User: The target is a Colwellia protein with a solute-binding protein family 3/N-terminal domain, and the binder is a nanobody.

Target: MSKILSGLLFTYLLLFSTVSTAQQVIKVGVGNFPPYFIEKGTQGLFVEIIDEIFKKLPQYKVQYIPMSNNRILHEINYGKSIDVASNVFPSSKVKAYLSEPVFRFRDVAVSKKSAQLIINNISDLQGKSIVAYQGATELLGEQFKNIAKENTKYSEHAHPKDTTQLMLSGEKVIRVGDINVFWYDLNNKYYSDEASIARNNFTVHYLWPFTYSNMAFKDKSLKDAVNKVIKELKQNGSIEKIYASHEMQK

Starting nanobody: EVQLLESGGGLVQPGGSLRLSCAASGFTFSNSDMSWVRQAPGKGPEWVSGIGGSDDDTYYADSVKGRFTISRDNSKNTLYLQMNSLRAEDTAVYYCARLLGSGPRYYWGYRGQGTLVTVSS

In silico complex, binder last:
Amino acid sequence: MSKILSGLLFTYLLLFSTVSTAQQVIKVGVGNFPPYFIEKGTQGLFVEIIDEIFKKLPQYKVQYIPMSNNRILHEINYGKSIDVASNVFPSSKVKAYLSEPVFRFRDVAVSKKSAQLIINNISDLQGKSIVAYQGATELLGEQFKNIAKENTKYSEHAHPKDTTQLMLSGEKVIRVGDINVFWYDLNNKYYSDEASIARNNFTVHYLWPFTYSNMAFKDKSLKDAVNKVIKELKQNGSIEKIYASHEMQK
Amino acid sequence: EVQLLESGGGLVQPGGSLRLSCAASGFTFSNSDMSWVRQAPGKGPEWVSGIGGSDDDTYYADSVKGRFTISRDNSKNTLYLQMNSLRAEDTAVYYCARLLGSGPRYYWGYRGQGTLVTVSS
Repeated sequence: MSKILSGLLFTYLLLFSTVSTAQQVIKVGVGNFPPYFIEKGTQGLFVEIIDEIFKKLPQYKVQYIPMSNNRILHEINYGKSIDVASNVFPSSKVKAYLSEPVFRFRDVAVSKKSAQLIINNISDLQGKSIVAYQGATELLGEQFKNIAKENTKYSEHAHPKDTTQLMLSGEKVIRVGDINVFWYDLNNKYYSDEASIARNNFTVHYLWPFTYSNMAFKDKSLKDAVNKVIKELKQNGSIEKIYASHEMQK
Repeated sequence: EVQLLESGGGLVQPGGSLRLSCAASGFTFSNSDMSWVRQAPGKGPEWVSGIGGSDDDTYYADSVKGRFTISRDNSKNTLYLQMNSLRAEDTAVYYCARLLGSGPRYYWGYRGQGTLVTVSS
């Protein structure tokens, strides 16, 4: 009796101990800039893209680790708290393997529809009342830099989200910055139902192309696997579908 | 207008110390991610140290960890780099930099001429 019971118990414990669904945990450093990363980096547009990628790589389990852009660049180069960094530019010259470009965003000019502005080119911004994020003159090209330099009604604000408020209050007429950050800030001000109505009160002036960024990897084999998936998701339209759901809300 | 003005460089012997300062104006200094970047003659820029805008967390390149200390004084809008146990390979022009951008879009921007540190016997 005891030998048979001991044998059955040992076999039962071995069967439970042989559950082999072990996924390798991949620690991904993510930002804290809505709507791309929200809820401490567990949700957002860029999280949806990363989630879609890793659905095709089920041997890995992603753990999102929120951190500042400064910390992300440090950790991917010198730290050990992440395996992968999100939203990295080639100009950052990180000591890591860059993916294909996979993240995109767009700076725009926004004005109230009631202002009846017609802005087709960057030159049409000359002399206008403009608020932008800090660094816009360095990021948006020489023509914009020159227009801003000679314009006493141009200012940059340290907190990008406050550029929305300055335009909404009428202190500034034109807000220059990321379009999805603008819509997110607007939604927070008006709470969902009213924000949908309020969107119709604004004109978006598309003056700049899309900007793209990459994932950065400490491990080259992981980068190569992710790149293959990125190419697949671009080719089958999955990435575009995610962007469409965030950029063209009905 | 944004300005970053580095100072405190000079000639120093190996093993010596220097304290660099960066006077900042034209932006909200206390909320900005700041760093020091150096460029040795004939080489590309090298990130040295960073300090976070919200929590004042500090970060260091392996080449300087334990020898350099980044700090800031928000009441004076000033960033500091205390450099101890200096070595010949620390010879470079040192720039302070801030992280610029819209949230998702960013880069390290610097606008000063830098301050030269020469470590030589």

What is the site like?

Reply: It includes the target's helical stretch from Asn69 to Tyr78, aromatic residues such as Phe33, Tyr36 and Phe105, the acidic Asp107, and the segment from Tyr133 to Lys145. Numbering is sequential along each chain, not by an antibody scheme. All structures and binding outcomes here come from computation, not experiment. Each round mutates the incumbent, the best design so far.

User: What does Arg105Val do?

Reply: In CDR3, Arg105 forms a salt bridge with target Asp107, lies against target Phe105, and hydrogen-bonds to target Thr211 and the Leu139 backbone. The mutant is predicted to bind worse, so the starting design stays. Valine cannot be placed reliably, but it probably lacks the reach and charge needed here.

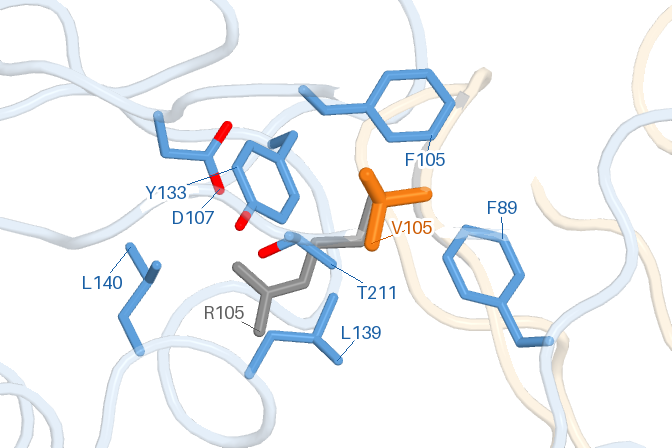
Arg105Val near target Phe105, Asp107 and Thr211, with the old side chain gray, the new one orange and target residues blue. Each close-up shows one of several predicted models, with close polar atoms joined by dashes; the discussion ignores those that don't recur across predictions.

User: And Tyr107Gln?

Reply: This CDR3 tyrosine rests on target Glu138 and Leu139. Computed binding goes up, making this the incumbent. Glutamine still meets target Leu139, which binder Leu100 now reaches too. The loop may settle better, though the contacts don't fully explain the gain.

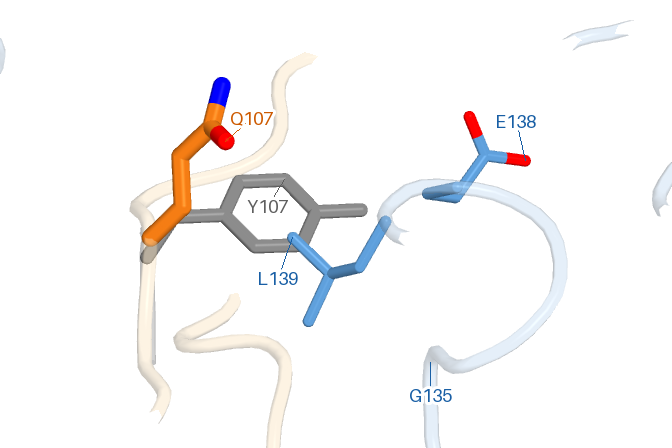
Tyr107Gln beside target Gly135, Glu138 and Leu139.

User: What about Leu99Phe?

Reply: Leu99, in CDR3, only grazes target Asn69 and Asn70. The mutation is expected to enhance affinity and is kept. Phenylalanine packs against both and target Leu73, and its backbone hydrogen-bonds to target Gln134. The larger ring plausibly fills space that leucine leaves open.

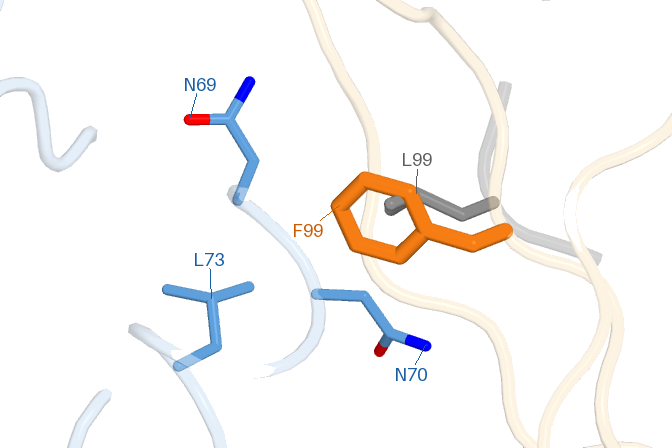
Leu99Phe with target Asn69, Asn70 and Leu73.

User: How does Ser54Asp fare?

Reply: Ser54, in CDR2, has no consistent target contact. Computed binding is about the same, so the incumbent stands. Aspartate just brushes target His159, and the contacts gained elsewhere bring no clear benefit.

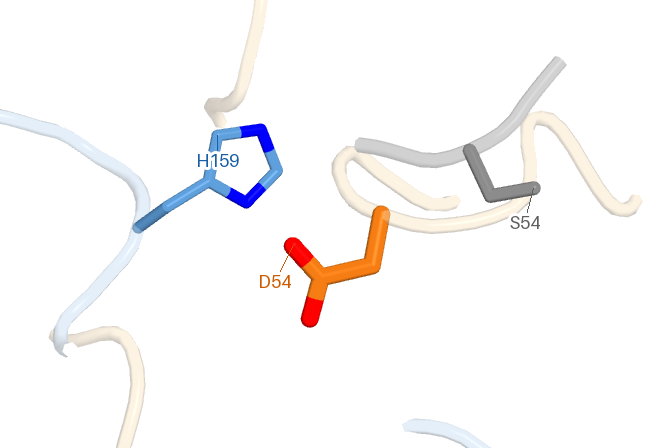
Ser54Asp near target His159, with the old binder overlaid on the new pose.

User: And Gly103Thr?

Reply: The backbone of this CDR3 glycine hydrogen-bonds to target Asn69. The mutant is predicted to bind far worse and is dropped. Threonine meets target Phe33, but the Asn69 bond disappears, as does binder Phe99's bond to target Gln134. The loop probably needs glycine's small size or backbone freedom.

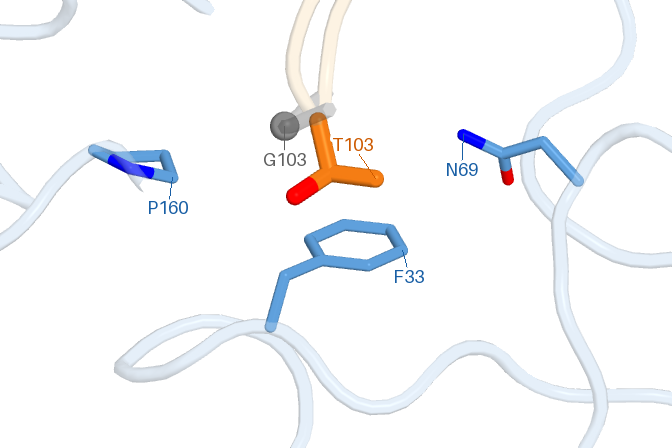
Gly103Thr among target Phe33, Asn69 and Pro160.

User: What happens with Tyr59Leu?

Reply: In the incumbent, this CDR2 tyrosine makes only light contact with target Ser68. Computed binding goes down, so tyrosine stays. Leucine finds no steady partner. Tyrosine lies against target Arg71 and His74 in the starting model, so its reach may matter.

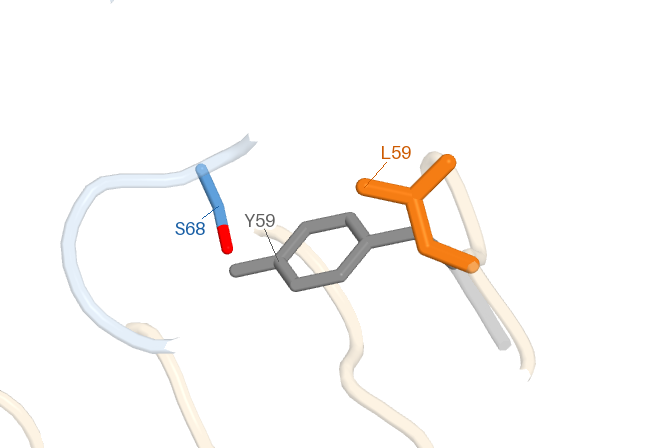
Tyr59Leu beside target Ser68.

User: What about Gly52Asp, Ser54Asp, Gly101Asp and Trp108Tyr in one round?

Reply: In CDR2, Gly52 and Ser54 have no stable contacts. In CDR3, Gly101 shares a backbone hydrogen bond with target Gln134, and Trp108 leans on target Leu73. The combination is expected to be a stronger binder, and all four carry forward.

Binder Asp52, Asp101 and Tyr108 hydrogen-bond to target Ser68, Asn69 and Asn70 respectively, while binder Asp54 skims target His159. These polar pairings may outweigh the lost backbone bonds to target Gln134 and Ala158, but no single mutation can take the credit.

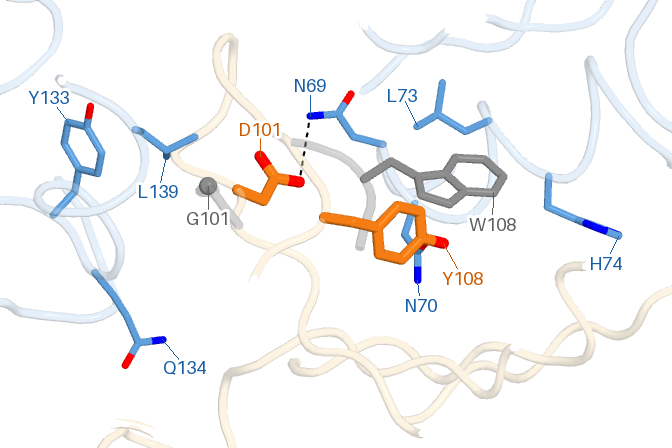
Gly101Asp and Trp108Tyr with target Asn69, Asn70, Leu73 and Gln134.

User: And Asp33Glu?

Reply: Binder Asp33, in CDR1, grazes target Asn70. The mutation is expected to reduce affinity and is not kept. Glutamate only brushes target Ser68 and Asn70. With charge unchanged, its extra length may fit poorly, though the contacts show no clear cause.

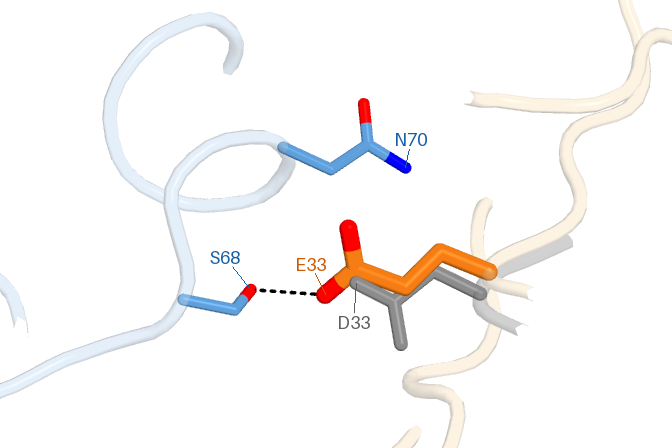
Asp33Glu near target Ser68 and Asn70.

User: What does Gln107Phe do?

Reply: CDR3's Gln107 now hydrogen-bonds to the backbone of target Glu138 and touches target Leu139. Predicted binding is essentially unchanged, so glutamine remains. The ring covers target Gly135, Glu138 and Leu139, but binder Leu100 loses the latter two, which suggests an even trade.

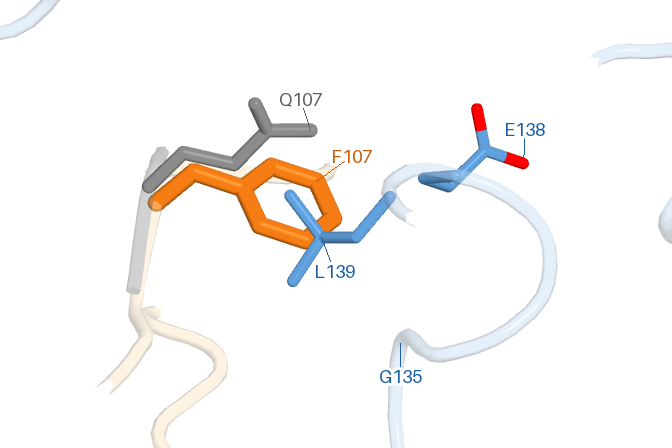
Gln107Phe with target Gly135, Glu138 and Leu139.

User: How about Asp33Ala with Pro104Ser?

Reply: Binder Asp33 lightly touches target Asn70. CDR3's Pro104 nestles against target Phe33, Tyr36 and Phe105, with a backbone hydrogen bond to target Asn87. The pair is predicted to bind worse and is discarded. Alanine has no steady contact, and serine loses target Tyr36 while keeping the other three partners. Proline's ring probably suits this aromatic patch better, although either mutation could be responsible.

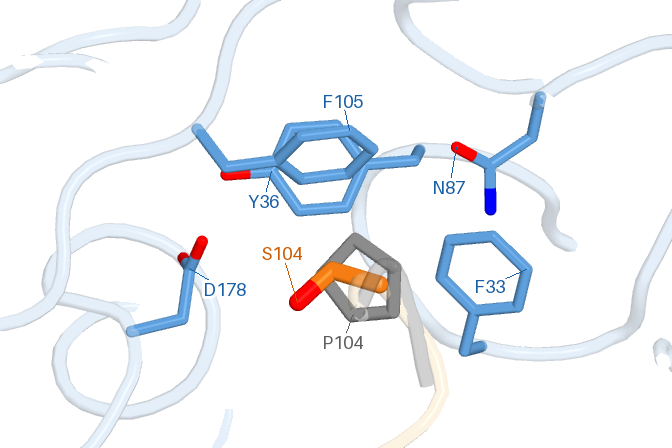
Pro104Ser among target Phe33, Tyr36, Asn87 and Phe105.

User: And Phe27Ser with Asp101Tyr?

Reply: Phe27, in CDR1, has no lasting target contact, while CDR3's Asp101 touches and hydrogen-bonds to target Asn69. Computed binding goes down sharply, and the incumbent holds. Serine grazes target Gln134, tyrosine meets target Pro160 instead of Asn69, and binder Arg105 loses its bond to target Thr211. Losing the Asn69 bond may hurt, but so may removing a phenylalanine that often supports the CDR1 fold.

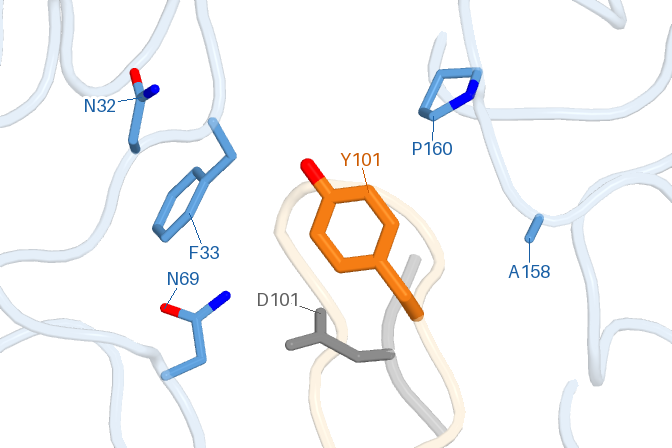
Asp101Tyr near target Phe33, Asn69 and Pro160.

User: What about Ser35Leu with Leu100His?

Reply: Ser35, in CDR1, hydrogen-bonds to target Asn70, and Leu100, in CDR3, lies on target Glu138 and Leu139. Expected affinity stays about level, so neither is adopted. Binder Leu35 has no steady contact, and binder His100 meets target Gly135 and Glu138. Added packing elsewhere may offset the lost hydrogen bonding to target Asn70.

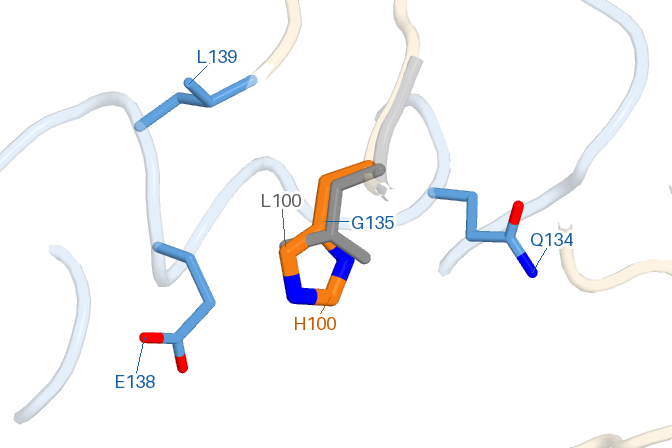
Leu100His beside target Gly135, Glu138 and Leu139.

User: And Ser35Asp with Asp56Gly?

Reply: Binder Ser35 has that bond to target Asn70, while Asp56, in CDR2, has no regular partner. This design is predicted to bind better and becomes the incumbent. Binder Asp35 hydrogen-bonds to target Asn70 and His74, framework Trp47 gains a bond to the same histidine, and binder Gly56 makes no steady contact. A carboxylate linking two polar side chains is a plausible reason, but the round doesn't separate the mutations.

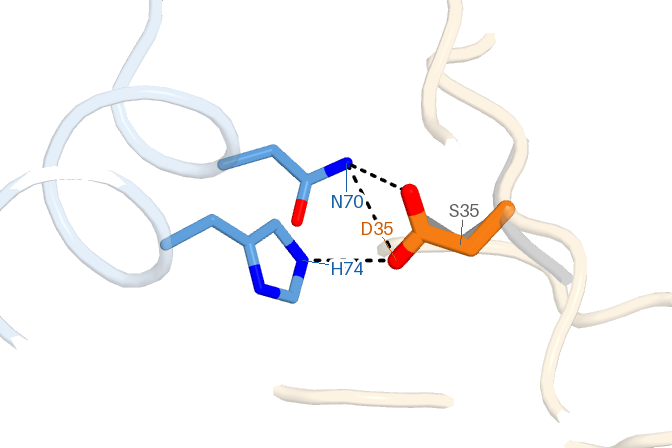
Ser35Asp with target Asn70 and His74.

User: How do Asp33His and Tyr110Asp fare together?

Reply: Binder Asp33 brushes target Ser68 and Asn70. CDR3's Tyr110 rests on target Glu138 and hydrogen-bonds to it and target Lys145. The mutant is expected to be a weaker binder and is set aside. Histidine only grazes target Asn70, and aspartate loses the tyrosine's contacts. It may be too short or be repelled by target Glu138, though the histidine could also contribute.

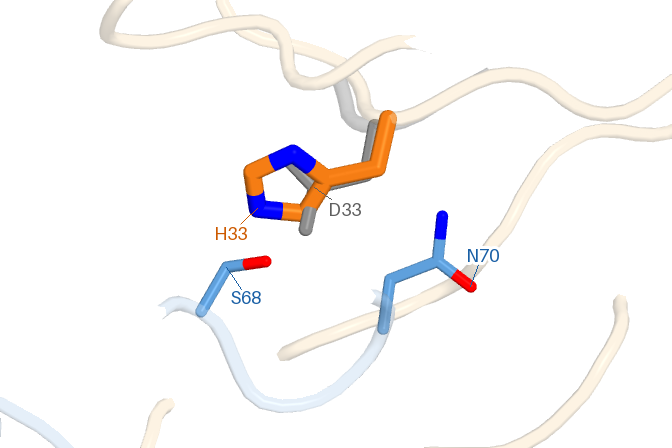
Asp33His near target Ser68 and Asn70.

User: What about Phe99His with Tyr110Asn?

Reply: In CDR3, Phe99 covers target Asn69, Asn70 and Leu73, and Tyr110 bonds to target Glu138 and Lys145. The pair is expected to reduce affinity greatly, so the incumbent stays. Histidine merely skims target Asn70 and Leu73, asparagine hardly reaches target Glu138, and binder Asp35 and Trp47 lose their bonds to target His74. Two smaller, polar replacements probably loosen the interface, with each one's share unknown.

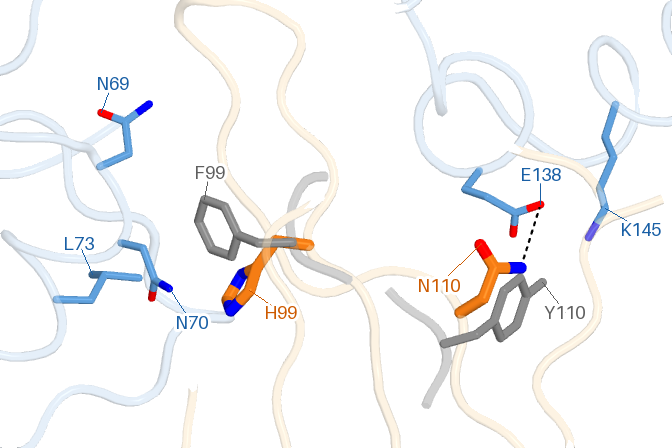
Phe99His and Tyr110Asn with target Asn69, Asn70, Leu73, Glu138 and Lys145.

User: Which design is best overall?

Reply: The incumbent, carrying Ser35Asp, Gly52Asp, Ser54Asp, Asp56Gly, Leu99Phe, Gly101Asp, Tyr107Gln and Trp108Tyr. It is predicted to bind far better than the start, and its interface is modelled with confidence.

Final nanobody: EVQLLESGGGLVQPGGSLRLSCAASGFTFSNSDMDWVRQAPGKGPEWVSGIDGDDGDTYYADSVKGRFTISRDNSKNTLYLQMNSLRAEDTAVYYCARFLDSGPRYQYGYRGQGTLVTVSS

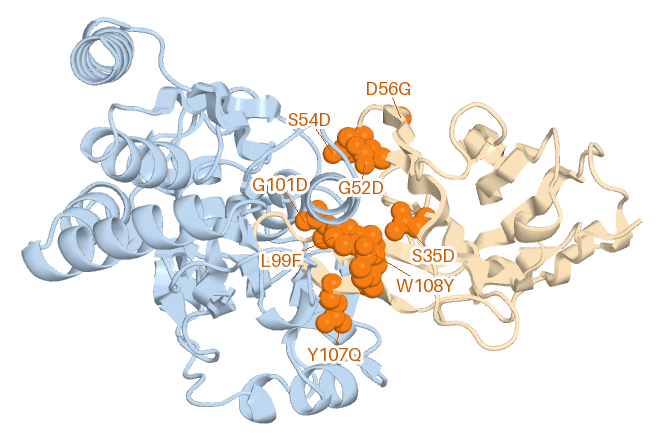
The final complex, with the target pale blue, the binder pale orange and side chains that differ from the start as orange spheres.

User: So what does this target want from a binder?

Reply: The predictions favor an interface carried mainly by CDR3. That means phenylalanine at 99 against the target helix, glycine at 103, proline at 104 on the aromatic patch, and a long, positive arginine at 105 for target Asp107. Tyrosine at 110 reaches target Glu138 and Lys145. Binder Tyr106 packs against target Leu73 and Phe89, though it is never varied.

They also favor hydrogen-bonding partners for target Ser68, Asn69, Asn70 and His74: aspartates at binder positions 35, 52 and 101, and tyrosines at 59 and 108. The evidence for 35, 52, 101, 104, 108 and 110 comes only from combined mutations. At binder position 107, glutamine is favored over tyrosine, and phenylalanine does about as well as glutamine.

The predictions argue against putting a branched side chain at 103, shortening Arg105, replacing Asp33 despite its faint contacts, or trading the rings at 59, 99 and 110 for smaller side chains.